# Mutational analysis of a nanobody against a peptidase M15C domain-containing protein

The target is a peptidase M15C domain-containing protein from Eubacteriales.

Target sequence: MLNSRDIDRLRPDVAANCRAWLELCRAAGLLVLVTGTVRDEEYQQYCFENGTAATPVPSFHGEQAGLAFDFCQNIKGQEYSDSTFFQRAGELGEQVGFEWGGRWKSFPDRPHLQWSDGGKYTSSMIRAGDYPPAMPPYREEDTDMTKEEIQAMIDATVTAARPPVYTSVENCPAWARETVQKAVDEGVLRGDQGGGLRLTDDNLVNLQMLRNLGLLDGGGA

Starting nanobody, numbered sequentially along the chain: QVQLVESGGGLVQAGGSLRLSCAASERISGFFSMGWFRQAPGKEREFVAAINLIYGTTDYADSVKGRFTISRDNNKNTISLQMNSLKPEDTAVYYCAAKGLDNRDTPDEDLAHWGQGTQVTVSS

Here is the predicted structure of the unmutated complex.
Amino acid sequence: MLNSRDIDRLRPDVAANCRAWLELCRAAGLLVLVTGTVRDEEYQQYCFENGTAATPVPSFHGEQAGLAFDFCQNIKGQEYSDSTFFQRAGELGEQVGFEWGGRWKSFPDRPHLQWSDGGKYTSSMIRAGDYPPAMPPYREEDTDMTKEEIQAMIDATVTAARPPVYTSVENCPAWARETVQKAVDEGVLRGDQGGGLRLTDDNLVNLQMLRNLGLLDGGGA
Amino acid sequence: QVQLVESGGGLVQAGGSLRLSCAASERISGFFSMGWFRQAPGKEREFVAAINLIYGTTDYADSVKGRFTISRDNNKNTISLQMNSLKPEDTAVYYCAAKGLDNRDTPDEDLAHWGQGTQVTVSS
């Protein structure tokens, strides 16, 4: 039974963008291993004949389609345990134009990327031989980014640089956690409704000054 | 034909625990993913937890994360859902579901194999 890891078994447009994705991952410091491209059709048929698969025909991973690939972290013993790795690699896959299985609300598949033309093409369509159009080639630099796309990147960068807002004691910096906990215990801070706290770095400094003055000690004893 | 049978449902007080089990008529190693869904009266069915049978990864809905644990037992051909710190909001019919390799690349849950469901009732 065949389980190919060969990127050249993908549809040529998908293969090209898979390689672009790998370069984005490499540039981001991610150690990626492509673990599967074309699914073993003989194994699929076996599963169908033994009642564990609903159809004998593979979909996006099928040899006829070549529209999907799987990946993991190329770190021995940590291939699948690092959720931050999969989040980042999956997001880079979406930037290239792939659908990432980690976004699925039912049966998430974080090691999986596929070309579905933004979800317009489903497994049923692929099995019927109805394939998405050629994937637009990804270009990292000197692309014809619109003004709106450039502005969106700027806005995302500004949002990421915003000062943190801490929503729980555990999310506070380590130096502040004890002080925040005391303020909660004394009723100086209360979560709103059932929601978390909303503390800025300045709030943490002010709470520490209150503690230094003995104002968070409750019993004074 | 795949058959999934849930067990372990029942009535429990808030703060209590239950363990659900799902037995499969075929070896669970033949599936790509298995999981639990729930449906409260008048609500849409919602995802609870899943375990990937190839990669071993687990995923949880935010509403149950930290309280529920999904696990597998290949020897008994079952998956289980340990439900701790139960709340009245957890009251629902709980369904076991399994997804074969043929349907791994679509989120369409209608293509999964479904159990008949087991009632979980959490009294306040």

Every structure and outcome described here is a prediction, and none rests on a measurement.

## Trial 1: Y55V and D59N

With Y55V and D59N, the nanobody is predicted to bind far more weakly than the starting design, which remains the incumbent. In CDR2, Tyr55 hydrogen-bonds to target Asp70 and lies against Tyr80 and Pro111, while binder Asp59 forms a salt bridge with target Arg110. The variant cannot be placed reliably on the target. Losing either the phenolic ring or the negative charge could be responsible.

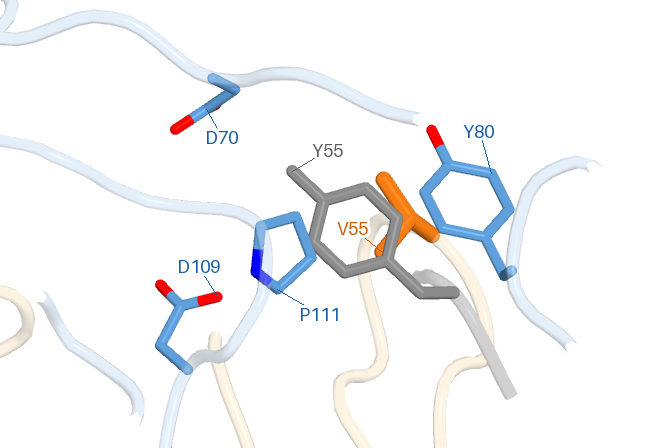
Y55V near target Asp70, Tyr80, Asp109 and Pro111, with the old side chain gray, the new one orange and target residues blue. The close-ups each come from a single predicted structure, whose polar contacts are dashed; the description keeps to bonds found in a majority of the models.

## Trial 2: S33Y, L101Q and A112G

Combining S33Y, L101Q and A112G is predicted to impair binding severely. In the incumbent, Ser33 and Ala112 both contact target Phe107, and binder Leu101 rests against target Tyr43. No dependable binding mode emerges for the variant. Tyrosine may crowd Phe107, glycine offers it no side chain, and polar glutamine may suit Tyr43 less well than leucine, but these effects cannot be separated.

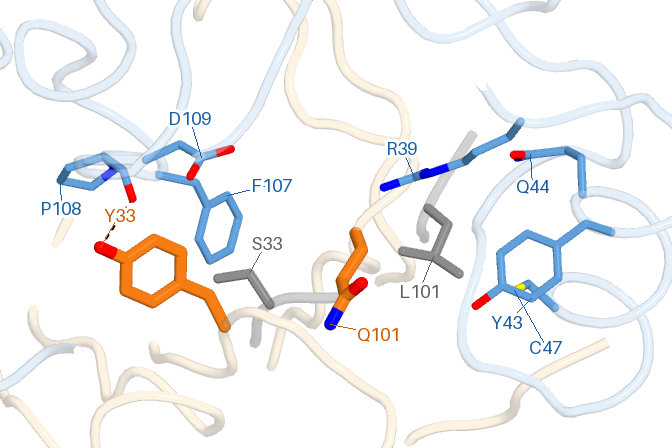
L101Q and S33Y, with target residues including Arg39, Tyr43 and Phe107.

## Trial 3: G30S, F32T and Y55T

The modelled interface deteriorates sharply with G30S, F32T and Y55T. Binder Gly30 only grazes target Thr52, whereas Phe32 meets target Asp109 and Tyr55 meets target Asp70, Tyr80 and Pro111. Replacing both rings with threonine plausibly removes too much surface, although the variant's position is too uncertain to show this.

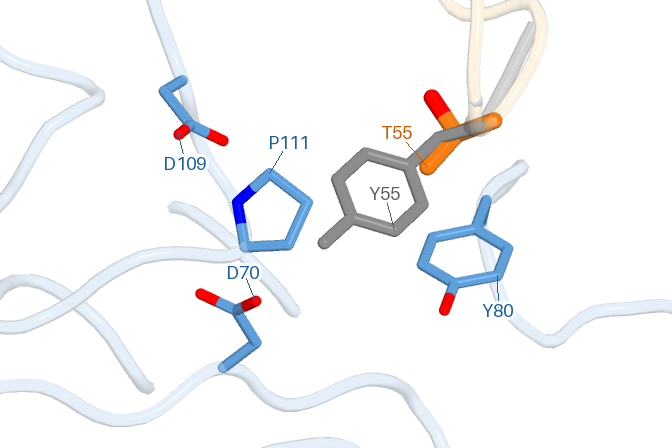
Y55T superimposed on the earlier design's pose, beside target Asp70, Tyr80, Asp109 and Pro111.

## Trial 4: G30S, D102S and T106S

Together, G30S, D102S and T106S are predicted to strengthen binding, and this variant becomes the incumbent. Binder Asp102 hydrogen-bonds to the backbone of target Ala54 and Thr55; Ser102 instead bonds to target Gln44 while staying against Ala53. The binder's Ser30 remains peripheral, its Ser106 sits more loosely against target Ser123 than threonine does, and its Asp105 gains a backbone hydrogen bond to Ser123. A neutral residue at 102 may be easier to bury, but no single mutation can be credited.

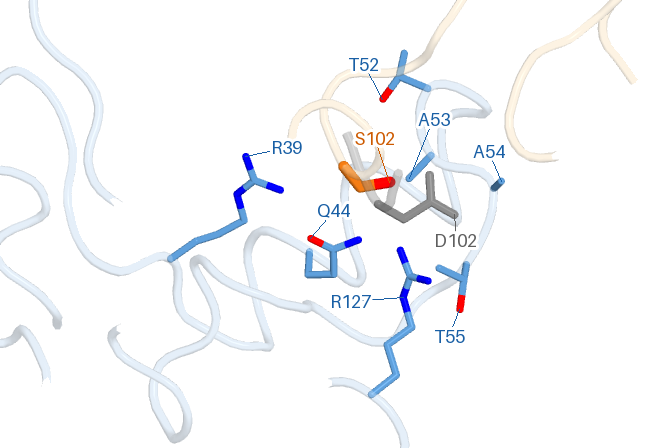
D102S among target residues including Gln44, Ala53, Ala54, Thr55 and Arg127.

## Trial 5: Y55P, D59N and S106K

The set Y55P, D59N and S106K is predicted to be highly damaging. It yields no trustworthy complex. Proline removes the aromatic ring that meets target Tyr80 and Pro111 and may distort CDR2, while asparagine cannot keep the salt bridge to target Arg110. Lysine also adds length and charge near target Trp104. As in trial 1, the two CDR2 positions change together, leaving their shares unresolved.

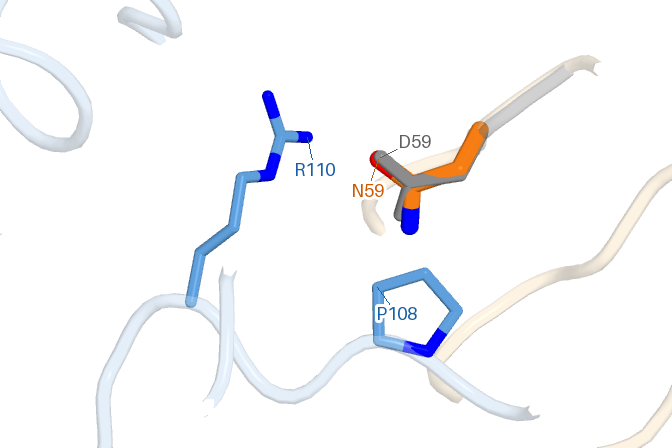
D59N overlaid on the earlier design's pose, with target Pro108 and Arg110.

## Trial 6: Y55E, S102Q and R104T

A variant carrying Y55E, S102Q and R104T is predicted to bind much more weakly. The incumbent's Arg104 forms salt bridges with target Asp70 and Asp109, and its Ser102 bonds to target Gln44. The new contacts cannot be assigned with confidence. Removing the arginine while placing glutamate at 55, near the same acidic patch, probably spoils the charge complementarity.

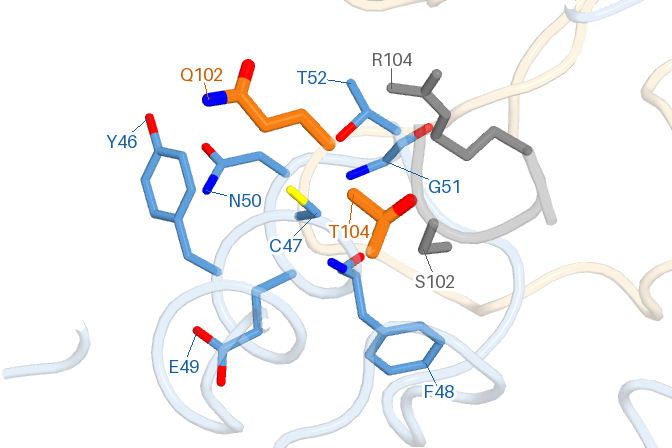
S102Q and R104T overlaid on the earlier design's pose, with target residues Tyr46 through Thr52.

## Trial 7: G35F, T58D and D105F

Introducing G35F, T58D and D105F is predicted to weaken binding greatly. Binder Asp105 hydrogen-bonds to target Ser59 and the backbone of Phe60, which a phenylalanine side chain cannot do. The ring added at 35 may also crowd target Phe107, whereas binder Thr58 bonds to target Arg110 through its backbone, making that substitution harder to judge. No reliable complex is available to distinguish these possibilities.

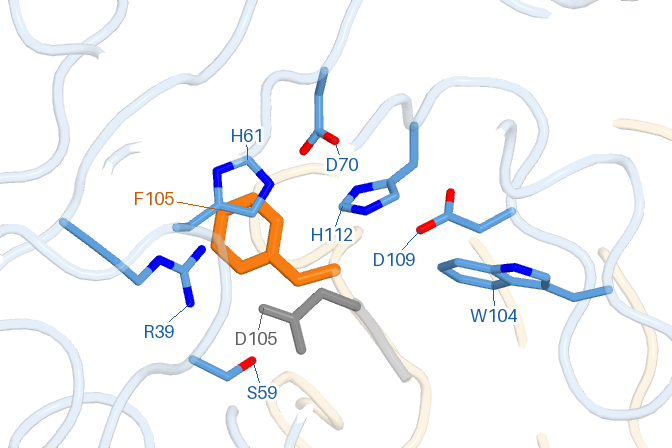
D105F, with target residues including Ser59, His61, Trp104 and His112.

## Trial 8: A98E, P107A and L111A

With A98E, P107A and L111A, the modelled interface deteriorates. Binder Ala107 keeps the proline's contact with target Trp104, and Glu98, like alanine, only brushes target Phe107. Binder Ala111 and Ala50 now meet Phe107, but Ala112 leaves it, and Leu101 loses target Tyr43. These shifts suggest a rearranged CDR3, perhaps partly because proline no longer restrains the loop.

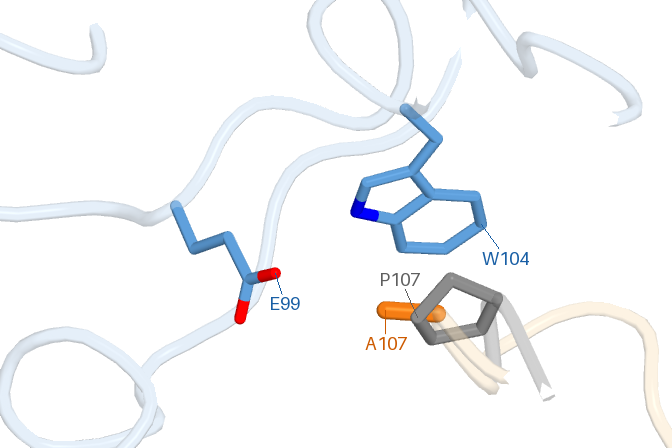
P107A beside target Glu99 and Trp104.

## Trial 9: E109I

On its own, E109I is predicted to improve binding, and it is carried forward. Binder Glu109 both touches and hydrogen-bonds to target Ser106; isoleucine keeps the contact without the bond. Binder Ala112 also loosens from target Phe107. The contacts alone do not explain the gain, but a nonpolar side chain may cost less to remove from water than a carboxylate.

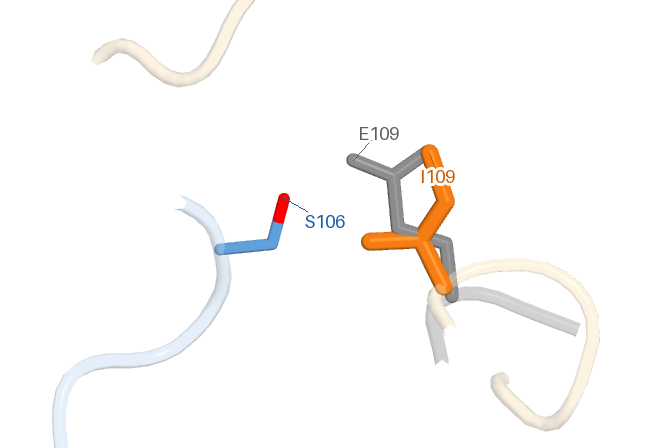
E109I next to target Ser106.

## Trial 10: K99V

K99V is predicted to weaken binding relative to the new incumbent. Valine still contacts target Phe107, as lysine does. Elsewhere, binder Asn103 loses its hydrogen bond to target Arg127 and Arg104 loses contact with target His61, although Ser102 gains a bond to target Gln44. Lysine may therefore help to position the rest of CDR3.

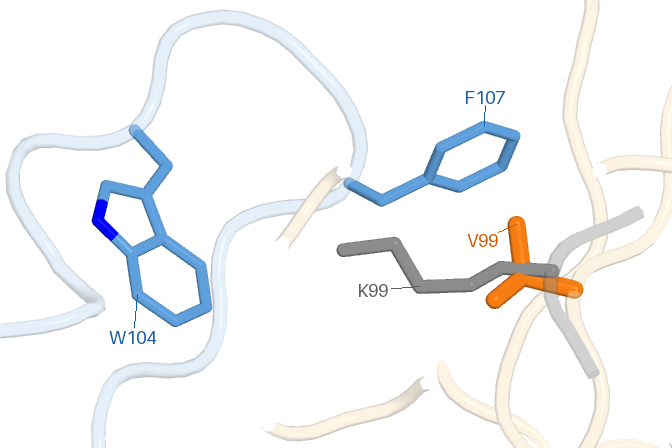
K99V with target Trp104 and Phe107.

## Trial 11: L101I and S106F

Pairing L101I with S106F is predicted to be very damaging. The incumbent's Leu101 lies against target Tyr43 and Cys47, and its Ser106 lightly touches target Trp104 and Ser123. The variant has no well-defined placement. Isoleucine's branching near the backbone may fit poorly, or phenylalanine may be too large for its site.

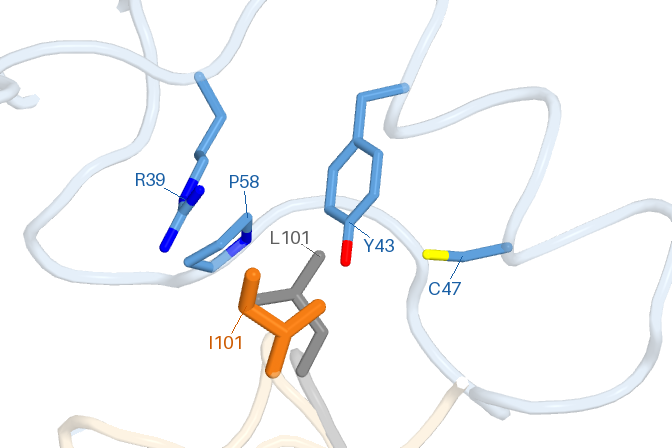
L101I superimposed on the earlier design's pose, with target Arg39, Tyr43, Cys47 and Pro58.

## Trial 12: A112F

The A112F variant is predicted to bind more weakly. Where alanine scarcely reaches target Phe107, phenylalanine contacts both it and target Ser106, and binder Phe47 also gains contact with Phe107. The added contacts do not account for the result; accommodating the ring may strain its surroundings.

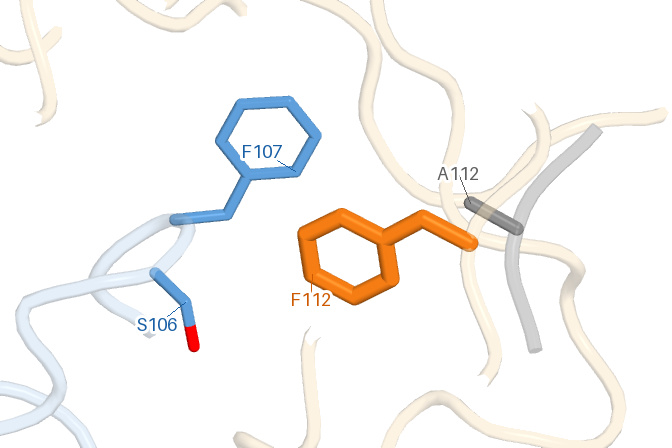
A112F beside target Ser106 and Phe107.

## Trial 13: F32I

F32I alone is predicted to impair binding severely. Binder Phe32 lies against target Asp109, a salt-bridge partner of binder Arg104, and with isoleucine no convincing complex forms in the model. Hydrophobicity thus seems insufficient here. The flat ring may shape the interface or support neighbouring loops, which would also fit trial 3, where threonine replaces it.

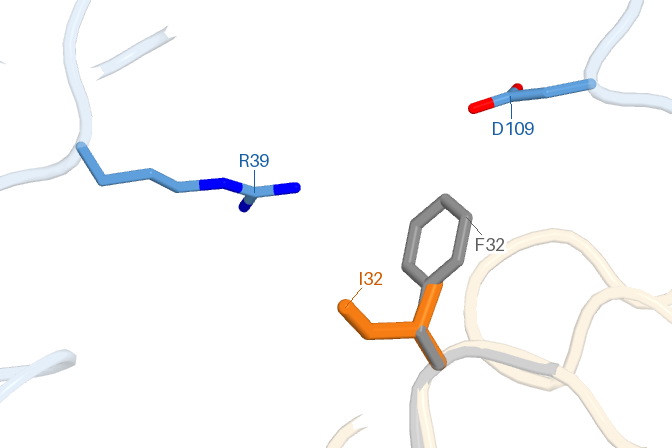
F32I overlaid on the earlier design's pose, near target Arg39 and Asp109.

## Trial 14: S29E and M34I

S29E with M34I is predicted to be advantageous, and both enter the incumbent. Binder Ser29 has no consistent target contact, whereas Glu29 just reaches target Tyr46. Ile34, like methionine, only skims target Phe107. Meanwhile, binder Tyr55 moves its hydrogen bond from target Asp70 to Asp109 and settles against that residue. The benefit may be an indirect adjustment of the loops, arising from either mutation or both.

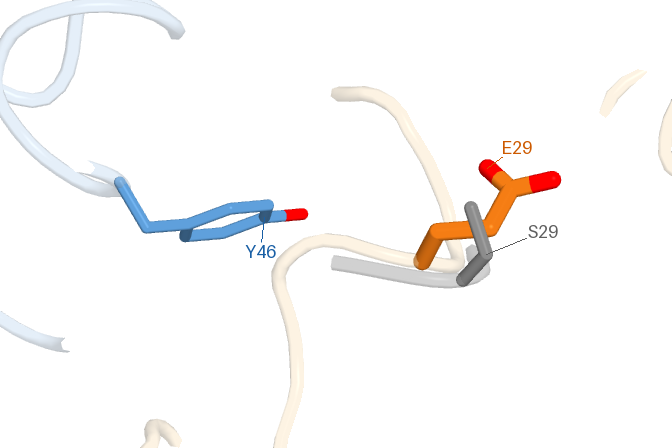
S29E near target Tyr46.

## Trial 15: D105G

D105G is predicted to impair binding and is not retained. Glycine keeps a backbone hydrogen bond to target Gln114 and adds one to Ser123, but forfeits the aspartate's bonds to target Ser59 and the backbone of Phe60 and His61. Binder Tyr55 also loses target Asp109, and binder Ala112 replaces Ala50 against target Phe107. The carboxylate's network appears to matter, consistent with trial 7.

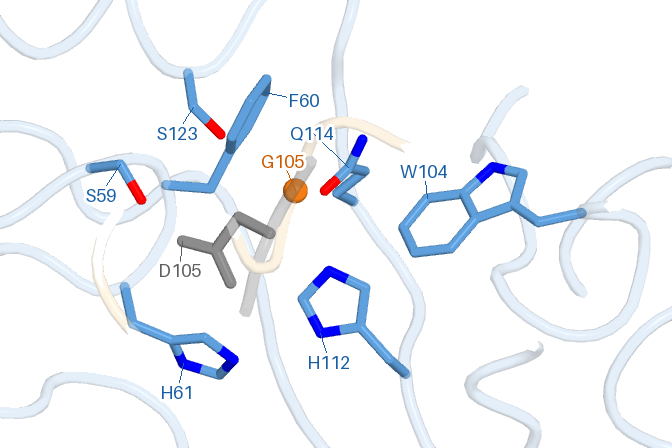
D105G among target residues including Ser59, Phe60, His61, Gln114 and Ser123.

## The final design and the target's preferences

The best design is that of trial 14, carrying S29E, G30S, M34I, D102S, T106S and E109I. It is predicted to bind far more tightly than the starting nanobody.

Final sequence: QVQLVESGGGLVQAGGSLRLSCAASERIESFFSIGWFRQAPGKEREFVAAINLIYGTTDYADSVKGRFTISRDNNKNTISLQMNSLKPEDTAVYYCAAKGLSNRDSPDIDLAHWGQGTQVTVSS

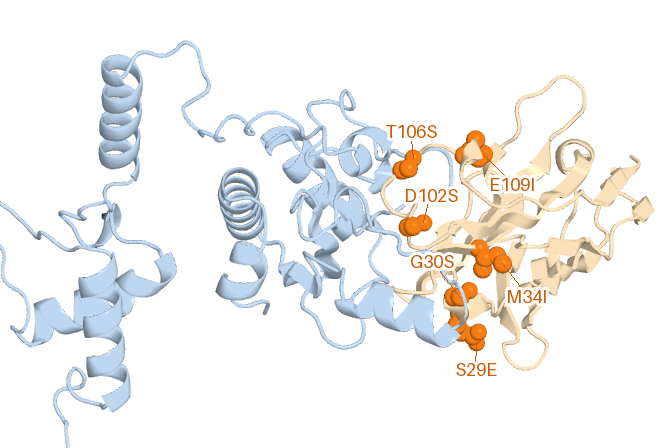
The final complex, with the target pale blue, the binder pale orange and side chains that differ from the start as orange spheres.

The predictions favor an aromatic ring at binder position 32, lysine at 99 beside target Phe107, and aspartate at 105 to engage target Ser59, Phe60 and His61. Each preference is supported by a single mutation. Combined mutations suggest, less firmly, keeping Tyr55 against target Tyr80 and Pro111, Asp59 opposite target Arg110, Arg104 at target Asp70 and Asp109, Leu101 on target Tyr43, and Pro107 on target Trp104.

Around this core, the models prefer isoleucine to glutamate at binder position 109. They also favor serines at 30, 102 and 106 as a group, and Glu29 with Ile34 as a pair. They argue against stripping away the interface's rings or paired charges, and against adding bulk around target Phe107, most clearly at binder position 112, where more contact comes with weaker predicted binding.